# Editing a nanobody against an Nmd3 domain protein

The surface this nanobody covers on its target, a bacterial Nmd3 N-terminal domain-containing protein, combines hydrophobic strand residues with loops and helices bearing lysine, arginine and phenylalanine. Structures and outcomes here are computed rather than measured, with each effect resting on a model's assessment of the predicted interface.

Target sequence: MEKGAHMVRRKAIDPGGDPYLNKAAPQDMALCKRCGSIYHEKRWYKRDDLPEKLSQTPNTDIVFCPACQKFRDNYPEGYLTIEGKFVEAHGDEIMNLIANKEDRQLHINPLEQIIEIRRHDGHIEVKTTTGKLAQRIGRILQKTFSGEIVYKWSVDTKIARVVWWRDDE

Starting binder: QVQLQESGGGLVQPGGSLRLSCAASGSVSDDYIMGWYRQAPGKQREPVAISADDDTKLYAEPVKGRFTISRDNAQNKVYLQMNSLKPEDTAVYYCWLSQLGAFDDSWGQGTQVTVSS

Residues are numbered sequentially along each chain, not by an antibody scheme. Every edit is to the binder, and each trial is built on and compared with the reference, the best design so far.

Trial 1. Problem: Ala52 in CDR2 rests against target Leu31. What does Ala52 to Pro do? Solution: Computed binding goes down. Proline keeps that contact and reaches target Arg47, but binder Pro47 and Thr56 lose their contacts with target Thr60 and Arg47, respectively. The rigid ring may shift how the binder sits.

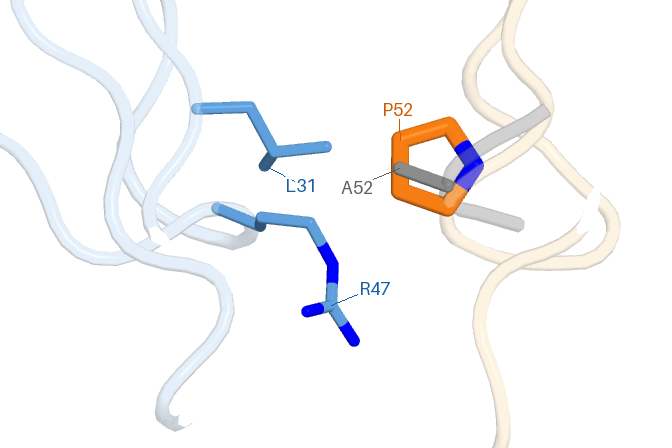
Ala52 to Pro beside target Leu31 and Arg47, with the old side chain gray, the new one orange and target residues blue. Here and below, any dashes link polar atoms that lie close in one sampled model; the discussion ignores those that don't recur across predictions.

Trial 2. Problem: Asp53 in CDR2 forms a salt bridge with target Arg47. How does Asp53 to Glu fare? Solution: It brings a large predicted loss, and the binder cannot be placed reliably. The charge is unchanged, so the extra length may be responsible.

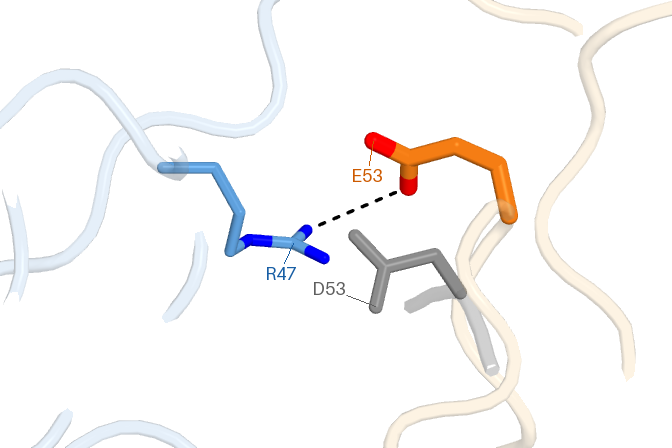
Asp53 to Glu beside target Arg47.

Trial 3. Problem: Binder Ala52 touches target Leu31, while Phe103 in CDR3 nestles among target Arg34, Phe64, Phe71 and Arg72. What follows from Ala52 to Ser with Phe103 to Leu? Solution: Predicted affinity is far lower, with no dependable binding arrangement. Lost aromatic packing is a plausible cause, though the serine may contribute.

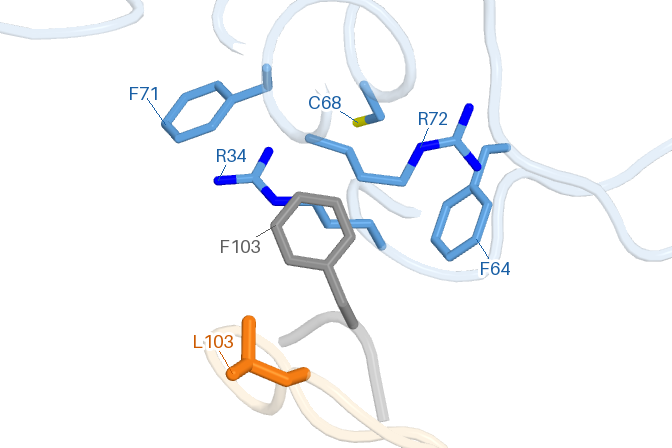
Phe103 to Leu, overlaid on the reference pose, with target Arg34, Phe64, Phe71 and Arg72.

Trial 4. Problem: Ala102 in CDR3 only grazes target Arg34. What comes of Ala102 to Glu? Solution: Computed binding is about the same, and the edit is not kept. The glutamate merely brushes target Lys33 and Arg34, probably too loosely for the opposite charges to help.

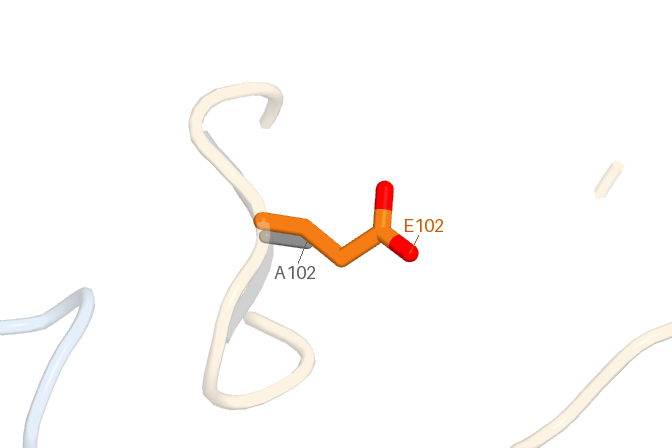
Ala102 to Glu, with no target residue near enough to draw.

Trial 5. Problem: In CDR2, Thr56 lies against target Arg47, and Lys57 skims the target loop from Leu54 to Thr57. What do Thr56 to Trp and Lys57 to Asn do together? Solution: The predicted effect is strongly negative, and no convincing complex emerges. Tryptophan may be too bulky here, but the two edits cannot be separated.

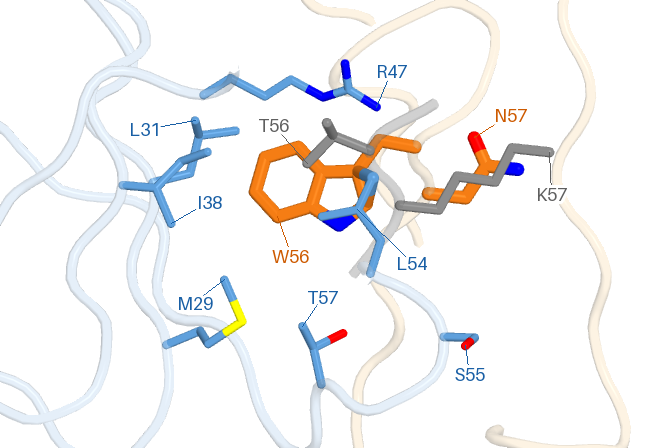
Thr56 to Trp and Lys57 to Asn near target Ile38, Arg47, Leu54 and Thr57.

Trial 6. Problem: Asp105 in CDR3 lies against target Lys33 and forms a salt bridge with it. How does Asp105 to Glu fare? Solution: Computed binding goes up, and this design becomes the reference. Glutamate makes the same contacts, so they do not explain the gain; its longer reach may allow a more relaxed salt bridge.

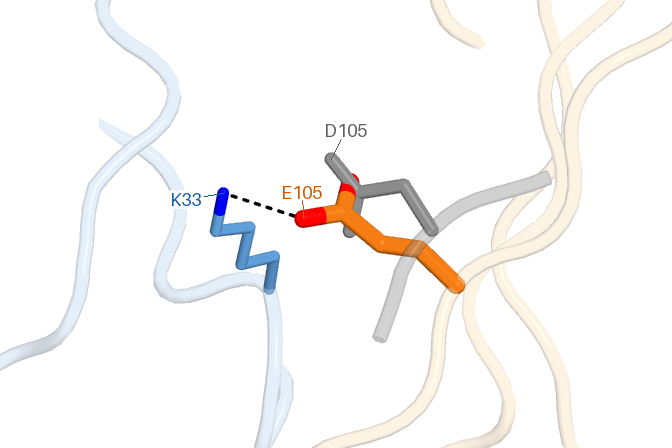
Asp105 to Glu beside target Lys33.

Trial 7. Problem: Binder Thr56 still meets target Arg47, and binder Lys57 still skims the nearby target loop. What follows from Thr56 to Leu with Lys57 to Leu? Solution: Predicted affinity hardly moves, so the reference stands. Leu56 contacts target Ile38, Arg47 and Leu50, while Leu57 only grazes target Pro58. The salt bridge to target Arg47 passes from binder Asp53 to Asp31, and binder Leu100 leaves target Cys35. Gains and losses may cancel.

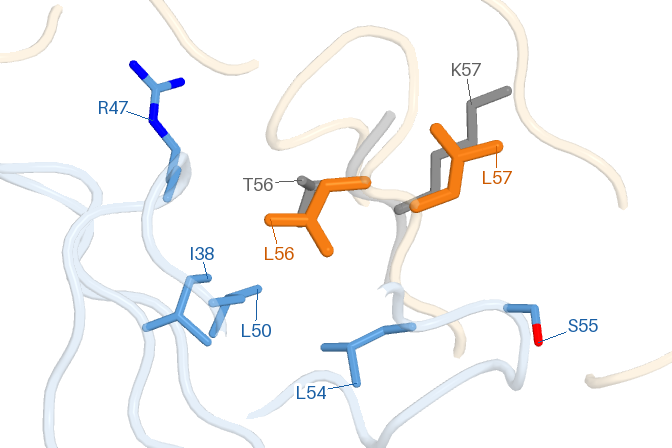
Thr56 to Leu and Lys57 to Leu near target Ile38, Arg47 and Leu50.

Trial 8. Problem: Binder Thr56 touches target Arg47, and Ser98 in CDR3 hydrogen-bonds to the backbone of target Lys33. What comes of Thr56 to Leu with Ser98 to Pro? Solution: The variant is predicted to bind more tightly, and both edits enter the reference. Leu56 settles against target Ile38 and Leu50, and Pro98 trades the hydrogen bond for packing against target Lys33. Target Arg47 again switches its salt bridge from binder Asp53 to Asp31, and also engages binder Ile33 and the Ala52 backbone. Hydrophobic burial and a stiffer CDR3 could both help, but neither edit is tested alone.

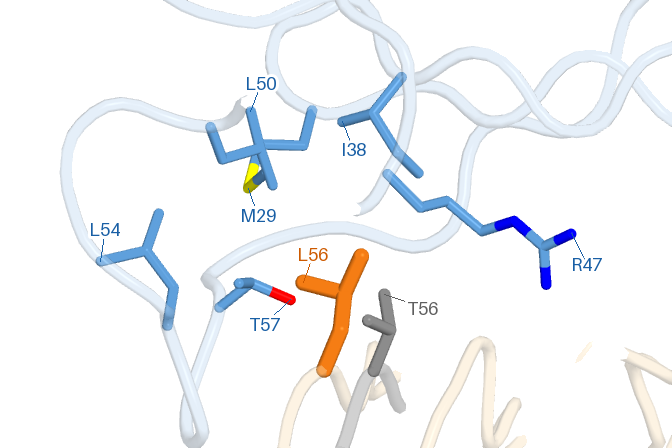
Thr56 to Leu among target Met29, Ile38, Arg47 and Leu50.

Trial 9. Problem: In CDR2, Asp55 leans on target Lys53, and Tyr59 lightly touches the target loop between Ser55 and Thr60. What do Asp55 to Ser and Tyr59 to Ile do? Solution: The predicted effect is neutral, and neither is kept. Ser55 finds no lasting partner, and Ile59 just brushes target Thr57 and Thr60, suggesting that both positions are peripheral.

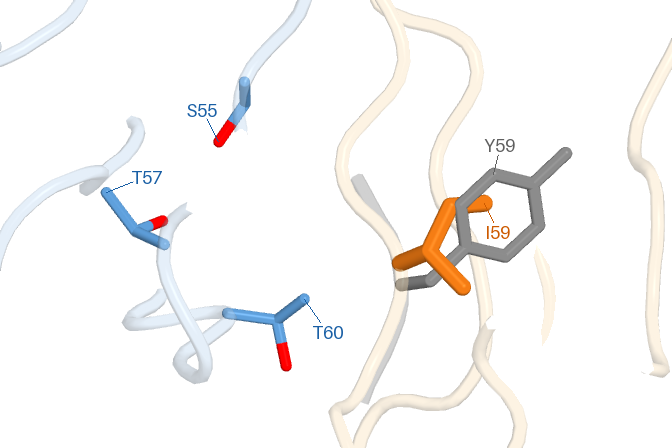
Tyr59 to Ile beside target Ser55, Thr57 and Thr60.

Trial 10. Problem: Binder Phe103 sits among target Arg34, Phe64, Phe71 and Arg72. How does Phe103 to Thr fare? Solution: Computed binding goes down sharply, and the binder's placement becomes uncertain. A small polar side chain probably cannot replace a ring lying against aromatic rings and arginines. This also fits the leucine variant in trial 3.

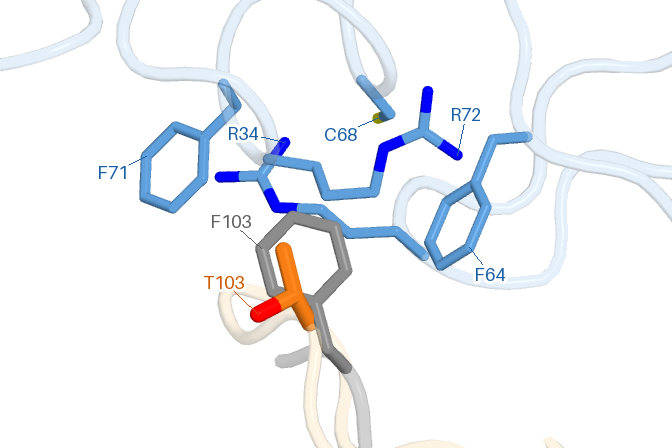
Phe103 to Thr among target Arg34, Phe64, Phe71 and Arg72.

Trial 11. Problem: Gly101 in CDR3 shares a backbone-to-backbone hydrogen bond with target Arg34. What does Gly101 to Val do? Solution: The predicted loss is large, with no reliable docking. Glycine's small size and flexibility probably permit a close backbone approach that branched valine prevents.

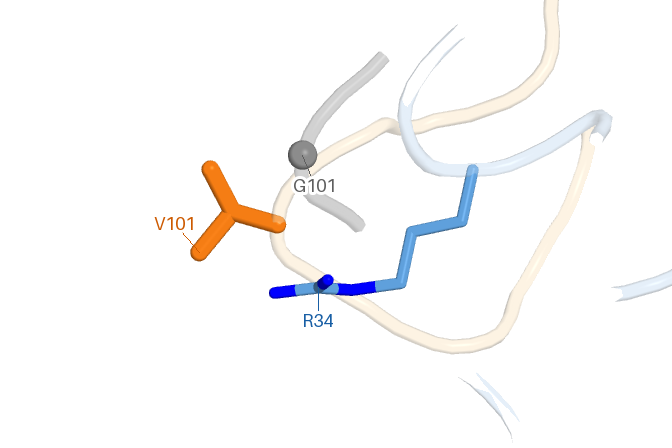
Gly101 to Val beside target Arg34.

Trial 12. Problem: Binder Ala102 grazes target Arg34, and binder Glu105 pairs with target Lys33. What follows from Ala102 to Val with Glu105 to Gln? Solution: The variant is predicted to bind much more weakly. It docks differently, with Val102 against target His123 and making a backbone hydrogen bond to target Glu125, while Gln105 has no stable partner. Removing the charge may release an anchor, although valine could also disturb CDR3.

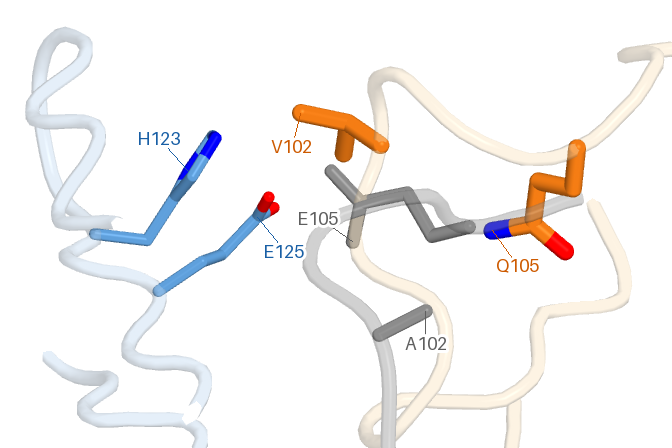
Ala102 to Val and Glu105 to Gln near target His123 and Glu125, with the reference overlaid on the variant.

Trial 13. Problem: Ile33 in CDR1 lies against target Leu31 and Arg47. What comes of Ile33 to Tyr? Solution: Predicted affinity is much lower. Tyrosine touches target Leu31 and Gly36 and hydrogen-bonds to the latter's backbone. However, target Arg47 loses its links to binder Asp31 and Ala52 and returns to binder Asp53. The larger ring may disrupt more than its new bond repays.

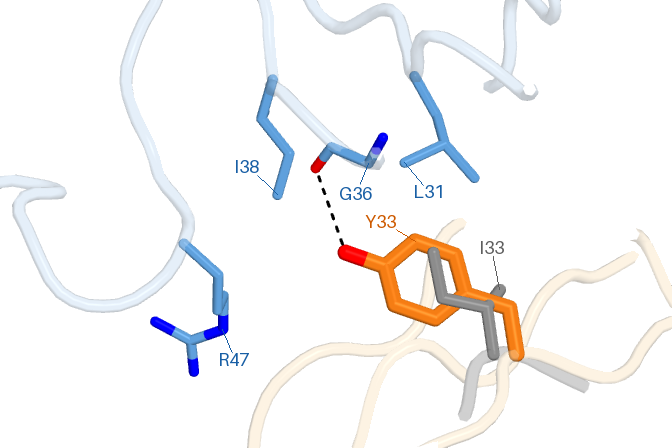
Ile33 to Tyr among target Leu31, Gly36, Ile38 and Arg47.

Trial 14. Problem: With binder Ile33 again touching target Leu31 and Arg47, how does Ile33 to Leu fare? Solution: Computed binding goes down steeply. Leucine keeps both partners, but binder Pro47 and Leu56 lose target Thr60 and Leu50, respectively, while other contacts form. These shifts scarcely explain so large an effect; together with trial 13, it suggests that isoleucine's particular shape matters.

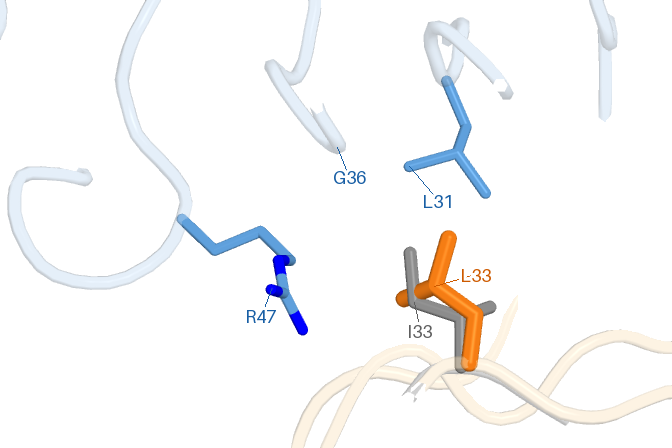
Ile33 to Leu among target Leu31, Gly36 and Arg47.

Trial 15. Problem: Tyr32 in CDR1 brushes target Arg47, and binder Leu56 covers target Ile38 and Leu50. What do Tyr32 to Asn and Leu56 to Gly do? Solution: They bring a large predicted loss and no trustworthy complex. Glycine probably uncovers the hydrophobic patch and loosens CDR2, though losing the tyrosine may also matter.

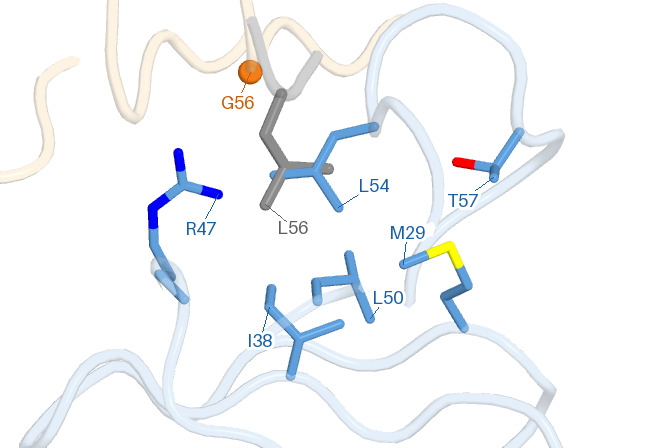
Leu56 to Gly among target Met29, Ile38, Arg47 and Leu50.

Trial 16. Problem: Trp96 in CDR3 spans target Lys33 and Ile62. What does Trp96 to Phe do? Solution: The predicted effect is strongly negative. Phenylalanine makes no persistent contact with the target, presumably because its single ring cannot reach as far.

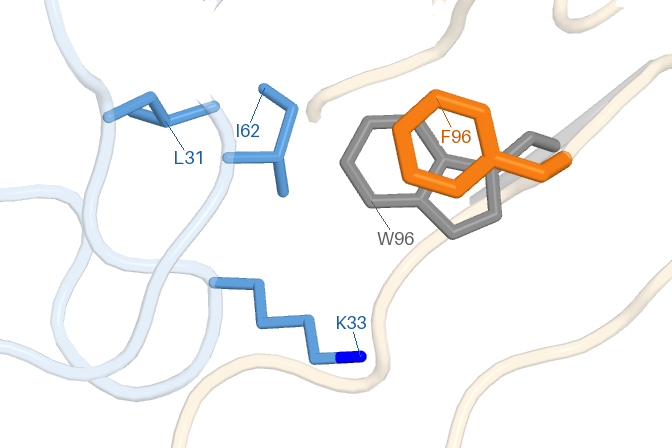
Trp96 to Phe near target Leu31, Lys33 and Ile62.

Trial 17. Problem: Binder Tyr32 grazes target Arg47, and binder Tyr59 skims the target loop between Ser55 and Thr60. What follows from Tyr32 to Phe with Tyr59 to Phe? Solution: Computed binding is essentially unchanged, and the reference stays. Phe32 still only brushes target Arg47, while Phe59 rests on target Gln56. Neither hydroxyl appears important.

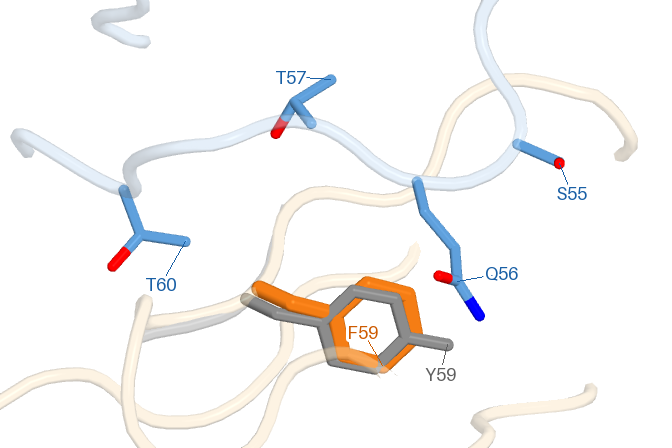
Tyr59 to Phe beside target Ser55, Gln56, Thr57 and Thr60.

The best design overall comes from trial 8 and carries Thr56 to Leu, Ser98 to Pro and Asp105 to Glu. Its predicted affinity is far higher than the starting binder's, and its interface is modelled with moderate confidence.

Final binder: QVQLQESGGGLVQPGGSLRLSCAASGSVSDDYIMGWYRQAPGKQREPVAISADDDLKLYAEPVKGRFTISRDNAQNKVYLQMNSLKPEDTAVYYCWLPQLGAFDESWGQGTQVTVSS

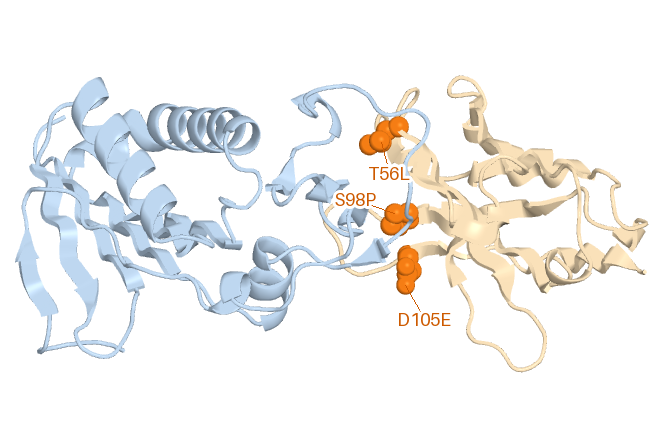
The final complex, with the target pale blue, the binder pale orange and side chains that differ from the start as orange spheres.

Against this target, the predictions favor a CDR3 with large aromatics at Trp96, over target Lys33 and Ile62, and at Phe103, against target Phe64 and Phe71. They also favor glycine at binder position 101 for backbone pairing with target Arg34, and glutamate at binder position 105 opposite target Lys33. Binder Leu56, covering target Ile38 and Leu50, is favored in combination with binder Pro98. Around target Arg47, the preferred binder residues are Ile33, a small Ala52 and a short, acidic Asp53, with Asp31 supplying the salt bridge.

The predictions argue against shrinking the CDR3 aromatics, adding bulk at binder position 101, or assuming that conservative edits such as Ile33 to Leu and Asp53 to Glu are harmless. Paired edits also cast doubt on tryptophan or glycine at binder position 56 and on removing the charge at 105. Binder positions 55 and 59 appear tolerant, though the edits tried there bring no predicted gain.